A glutamate sits on a helix of the bacterial putative septation protein SpoVG, with another acidic residue one turn away on either side. That helix and a neighboring β-strand formed the site for the nanobody followed here. All structures and binding outcomes below came from a prediction model and were not measured.

The target: MEITEVSITPLEESRLKAYVNITFDEVFVIHGLRVIQGNHGMFVSMPARRLPDGSYKDIAHPITNAFRLKIQQVVLDAYKEIISENTLEKTEDQKQENVAVQ

The starting nanobody: QVQLQESGGGLVQPGGSLRLSCAASGSNTNFDIMGWYRQAPGKQRELVAAIWSNGLRLYADSVKGRFTISRDNAKNTVYLQMNSLKPEDTAVYYCTARHPGYEPLYWGQGTQVTVSS

Numbering is sequential along each chain and follows no antibody scheme. The glutamate is the target's E81, which began in a salt bridge with the binder's R98 in CDR3, while the binder's CDR2 lay along the target's strand. Mutations always refer to the binder, and each variant was made from and compared with the template, the best design so far.

## Variant 1: L58A

L58A, in CDR2, gave a far poorer predicted binder. The leucine had rested against the target's V6 and I8 on the strand and A78 and I82 on the helix. With alanine, the nanobody could not be placed reliably. A methyl group is probably too small to cover this hydrophobic patch, and the starting design remained the template.

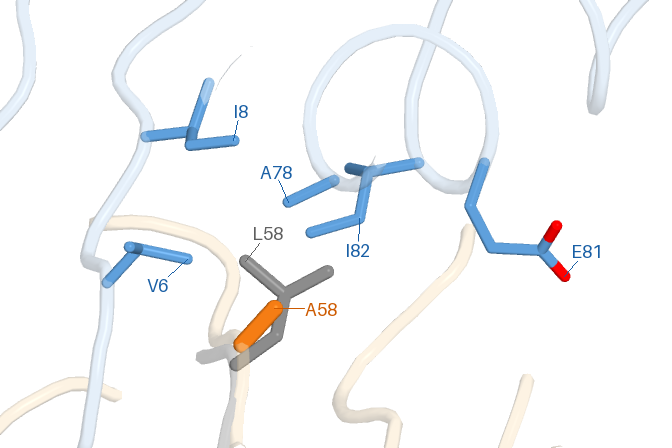
L58A beside the target's V6, I8, A78, E81 and I82, with the old side chain in gray, the new one in orange and target residues in blue. The close-ups each come from a single predicted structure, whose polar contacts are dashed; some don't hold up in repeat predictions, and the text doesn't count them.

## Variant 2: Y59V/G101R

Y59V/G101R left predicted affinity about the same and was not kept. Valine at CDR2 position 59 preserved the tyrosine's contact with the target's E5 and its backbone hydrogen bond to V6, a bond that needs no particular side chain. CDR3 position 101 made no lasting contact before or after. As the pose shifted, the binder's D61 gained a hydrogen bond to the target's S7, while L58 lost touch with the target's V6.

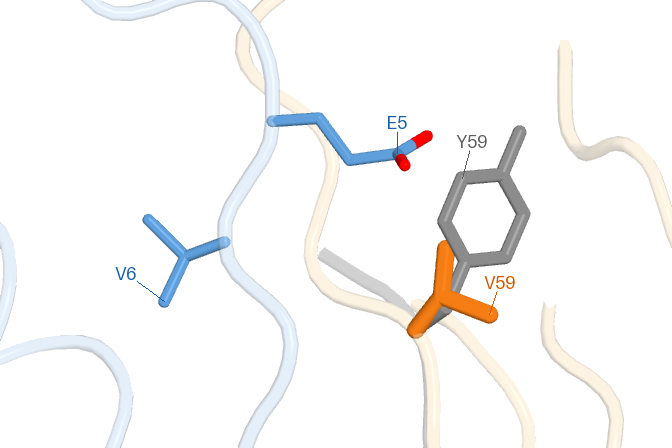
Y59V next to the target's E5 and V6.

## Variant 3: W52F/E103I

W52F/E103I was computed to be unfavorable. In CDR2, W52 had leaned on the target's E81, whereas the smaller phenylalanine found no stable partner. CDR3 position 103 had none in either form. The nanobody moved, and its L47 also parted from E81. Reduced packing around that glutamate may explain the result, though neither mutation was tested alone.

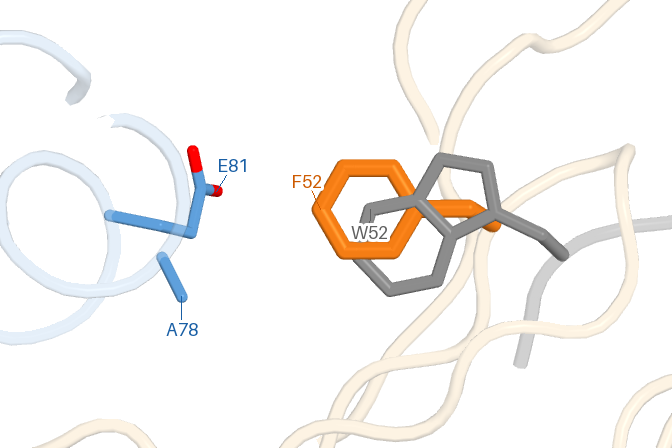
W52F near the target's A78 and E81.

## Variant 4: L56K/L58V

L56K/L58V was predicted to bind much more weakly, with no dependable binding position. In CDR2, L56 had lain against the target's I3, T4 and E5, and L58 had covered the hydrophobic patch. Lysine adds a charge and valine shortens the reach, so either could have disrupted this packing.

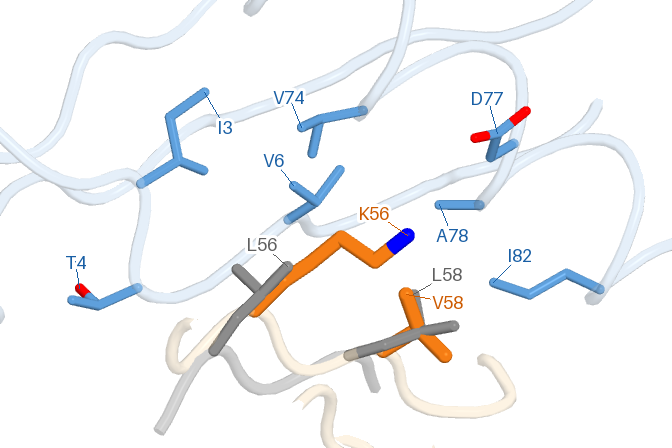
L56K/L58V among the target's I3, T4, V6, V74, D77, A78 and I82.

## Variant 5: L56I/L58Q

Predicted affinity was far lower for L56I/L58Q, and no reliable complex emerged. Isoleucine kept position 56 hydrophobic, but glutamine put a polar amide where leucine had met the target's V6, I8, A78 and I82. Burying an amide without hydrogen-bond partners is costly, which, together with the L58A result, makes position 58 the likelier cause.

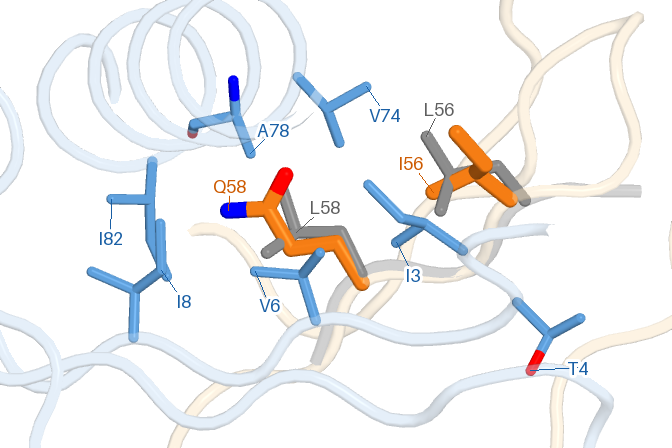
L56I/L58Q laid onto the template's pose, with the target's I3, T4, V6, I8, V74, A78 and I82.

## Variant 6: Y102F/L105Y

The CDR3 pair Y102F/L105Y was inferior by the score. Neither original residue had a consistent target contact, and F102 gained none. Y105 formed a hydrogen bond to the target's E81 and touched L88, but the pose changed and the binder's L56 drew away from the target's E5. New contacts did not guarantee a better design, and the cause of the decline is unclear.

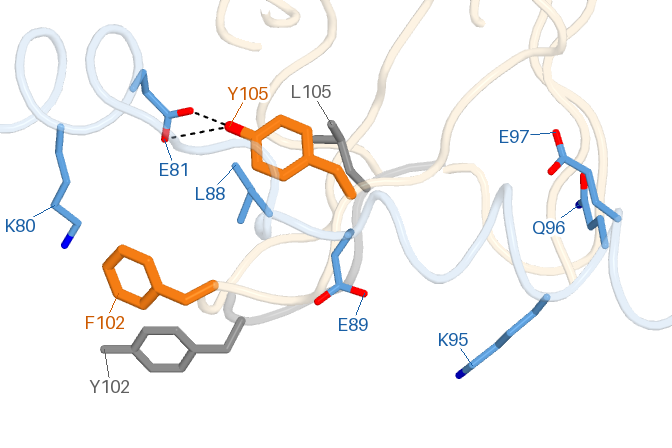
Y102F/L105Y with the target's K80, E81, L88, E89, K95, Q96 and E97.

## Variant 7: R98Y/E103I

R98Y/E103I made a far poorer predicted binder, whose position on the target was uncertain. Neutral tyrosine cannot reproduce the salt bridge from R98 to the target's E81. E103 had no regular partner, and variant 3 had still docked while carrying E103I, so losing the arginine was probably the greater harm.

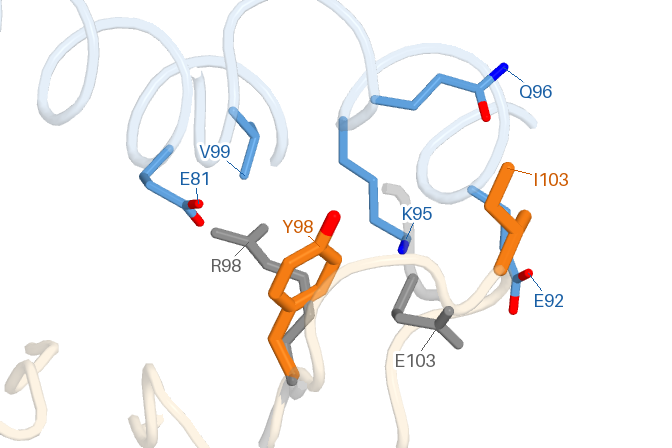
R98Y/E103I overlaid on the template's pose, with the target's E81, E92, K95, Q96 and V99.

## Variant 8: L56I/R57A

L56I/R57A was computed to be strongly unfavorable, leaving no trustworthy pose. R57 had paired its backbone with the target's T4 and V6 and formed salt bridges with E5 and E26. Alanine can offer the backbone bonds but has no charge. That loss seems more serious than the conservative swap at position 56, although the two were not separated.

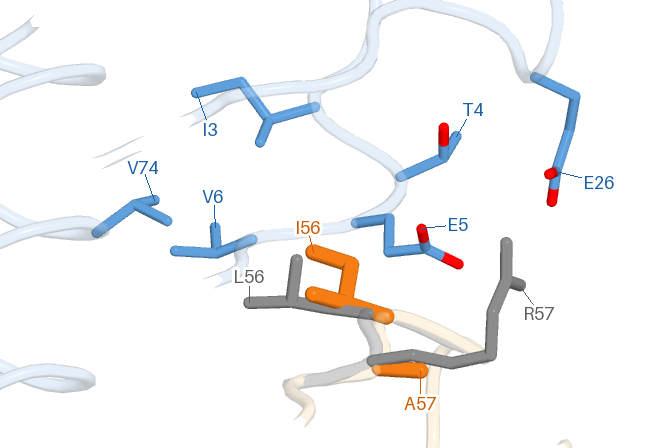
L56I/R57A placed on the template's pose, beside the target's I3, T4, E5, V6, E26 and V74.

## Variant 9: Y59V/L105R

Y59V/L105R was predicted to bind more tightly and became the template. V59 again preserved the strand contacts. Where L105 had been unengaged, arginine formed salt bridges with the target's E81 and E85, a natural match for glutamates one helical turn apart. In the adjusted pose, the binder's W107 met E85 and its L47 left E81. Because Y59V had also appeared in the neutral variant 2, the arginine is the more plausible source of the gain, though it was not isolated.

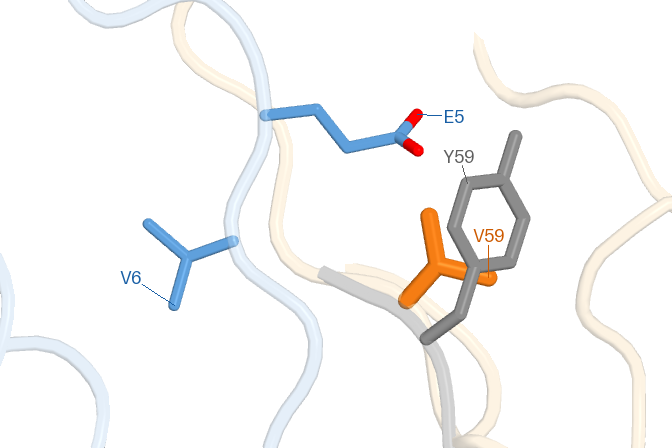
Y59V alongside the target's E5 and V6.

## Variant 10: W52Y/L56I

Predicted affinity was higher with W52Y/L56I, and both mutations were carried forward. In the template, W52 had rested on the target's A78, while tyrosine only grazed D77, A78 and E81. I56 retained the leucine's contacts with the target's I3 and V74 but gave up T4. The binder's R105 also gained a hydrogen bond to the backbone of E81. The nanobody may have settled better against the helix, but the mutated residues' own contacts do not explain the gain.

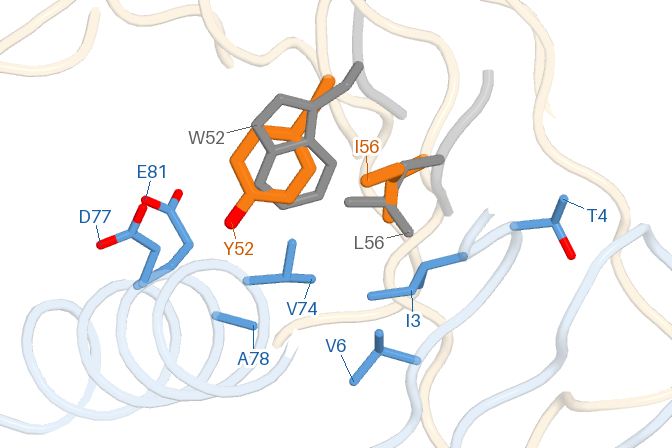
W52Y/L56I with the target's I3, T4, V6, V74, D77, A78 and E81.

## Variant 11: R57K/R98Y

R57K/R98Y was far inferior by the score and could not be docked with confidence. Tyrosine again removed the charge that had paired with the target's E81. Lysine kept the charge at position 57 but lacks the broad guanidinium group that had served the target's E5 and E26. Both variants containing R98Y fared very poorly, so whether lysine alone would be tolerated is unknown.

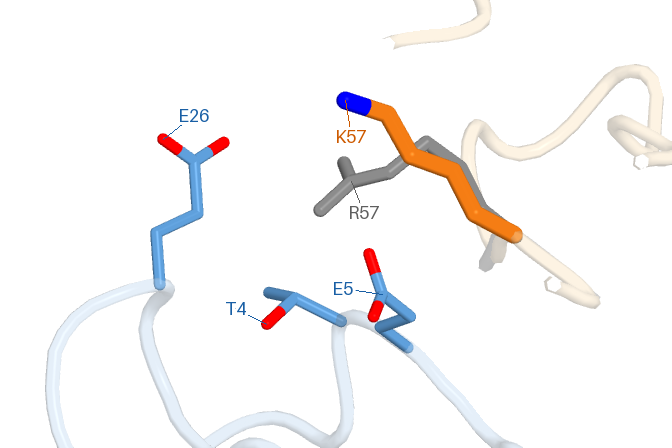
R57K near the target's T4, E5 and E26.

## Variant 12: Y102W

Y102W produced a better predicted binder and joined the template. The tyrosine had made no persistent contact, whereas tryptophan lay against the target's D77, K80 and E81. As the only mutation, it earns the credit. Its larger ring probably covers the aliphatic parts of these charged side chains on the helix.

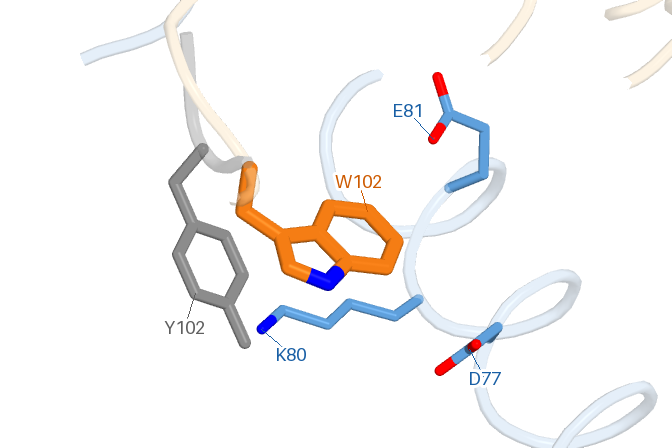
Y102W beside the target's D77, K80 and E81.

## Variant 13: G101D/Y106F

G101D/Y106F was predicted to bind more weakly. Neither CDR3 position engaged the target steadily before or after, yet the pose moved. R105 lost its hydrogen bond to the backbone of the target's E81, and W107 separated from the target's E85. Replacing a flexible glycine may have reshaped the loop, and extra negative charge may suit this acidic site poorly.

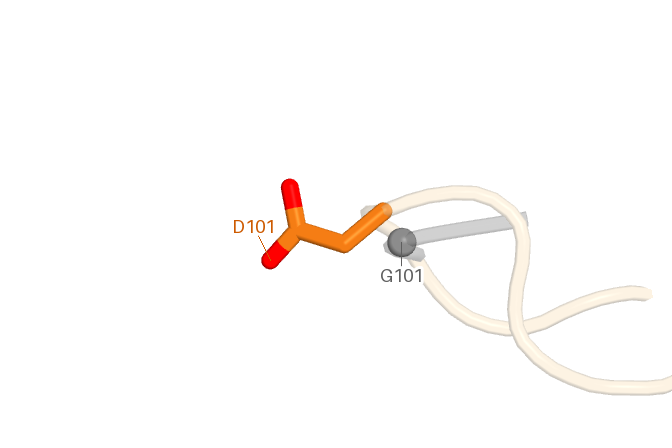
G101D, with no target residue close enough to draw.

## Variant 14: P100A/Y106F

P100A/Y106F lowered predicted affinity. Old and new residues alike lacked regular target contacts. The nanobody shifted, and its Y52 gained packing and a hydrogen bond with the target's D77, which does not account for the decline. The proline or the tyrosine hydroxyl may have helped shape CDR3.

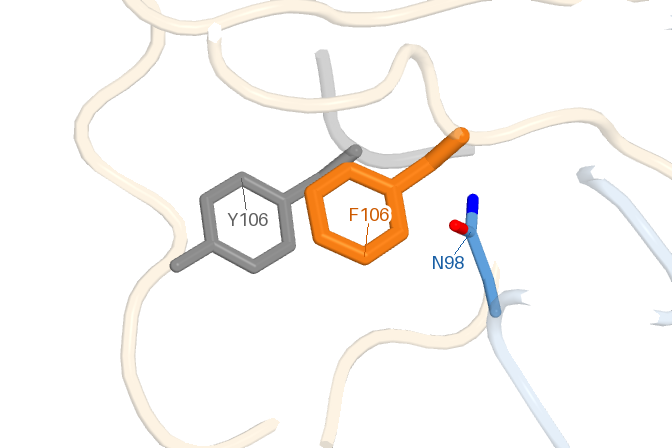
Y106F near the target's N98.

## Variant 15: N28F

N28F, in CDR1, was computed to be unfavorable. Neither side chain held a contact with the target. Elsewhere, the binder's Y52 engaged the target's D77, but the binder's D32 also came close to that like charge, and R105 lost its bond to the target's E81 backbone. These indirect costs may have outweighed the new contact.

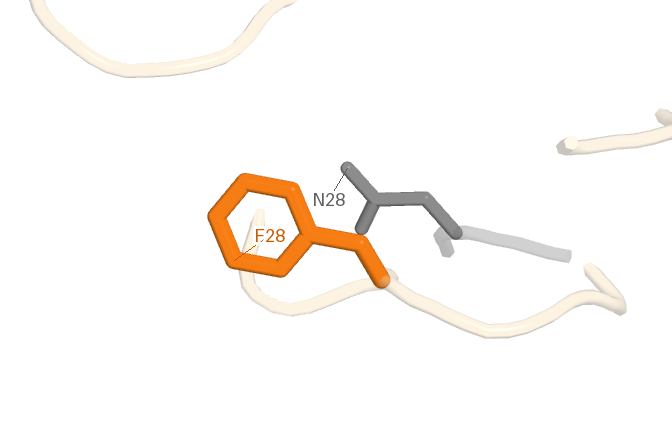
N28F, with no target residue within drawing distance.

## Variant 16: H99G/P100A

H99G/P100A was a poorer predicted binder, so the template stood. Neither position had a lasting target contact in either form. The binder's Y52 engaged the target's D77 and its L58 reached the target's E81, but R105 again lost its hydrogen bond to that residue's backbone. Adding glycine and removing proline could both loosen CDR3 directly beside R98.

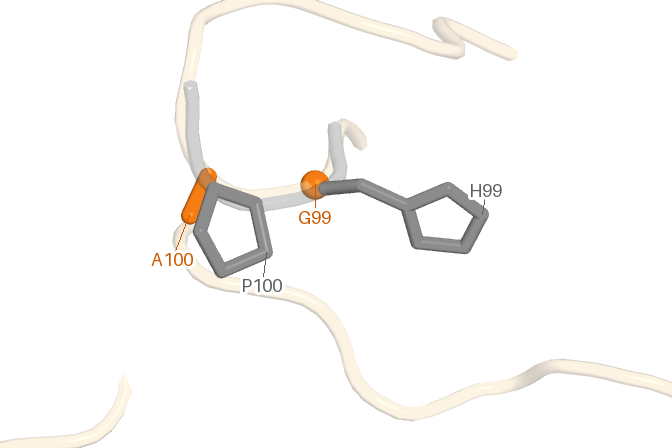
H99G/P100A, with no target residue near enough to show.

## The resulting design

The best design was variant 12, carrying W52Y/L56I/Y59V/Y102W/L105R. It was predicted to bind far more tightly than the start, with a confidently modelled interface.

Its sequence: QVQLQESGGGLVQPGGSLRLSCAASGSNTNFDIMGWYRQAPGKQRELVAAIYSNGIRLVADSVKGRFTISRDNAKNTVYLQMNSLKPEDTAVYYCTARHPGWEPRYWGQGTQVTVSS

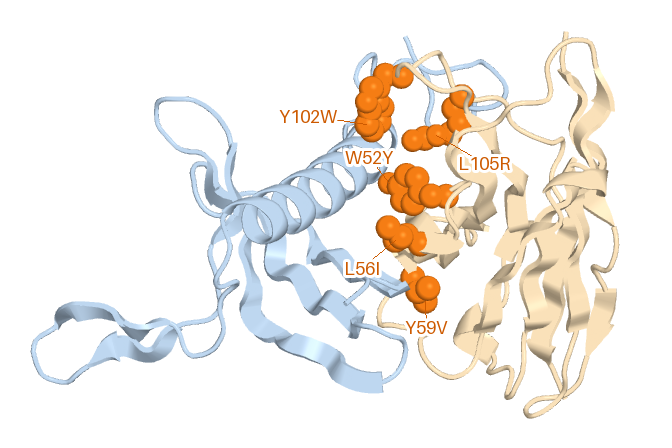
The final complex, with the target in pale blue, the binder in pale orange and side chains that differ from the start as orange spheres.

## What SpoVG wants from a binder

Along the strand, the predictions favor a CDR2 that pairs its backbone with the target's T4 and V6. Within it, they favor arginine at 57 for the target's E5 and E26, and leucine at 58 for the hydrophobic patch around the target's V6, A78 and I82. Position 59 accepted tyrosine or valine, and isoleucine at 56 was favored in combination with tyrosine at 52.

Along the acidic helix, they favor positive charge and a broad aromatic ring: arginines at 98 and 105 for the target's E81 and E85, and tryptophan at 102 across the target's D77, K80 and E81. The binder's framework residues Y37, R45 and W107 completed the surface around E85.

The predictions argue against a smaller or polar residue at 58, and against replacing R57 or R98, although those arginines were only changed alongside other residues. They also favor leaving N28, H99, P100 and Y106 alone, since variants that altered them lost predicted affinity even though none of these residues steadily touched the target.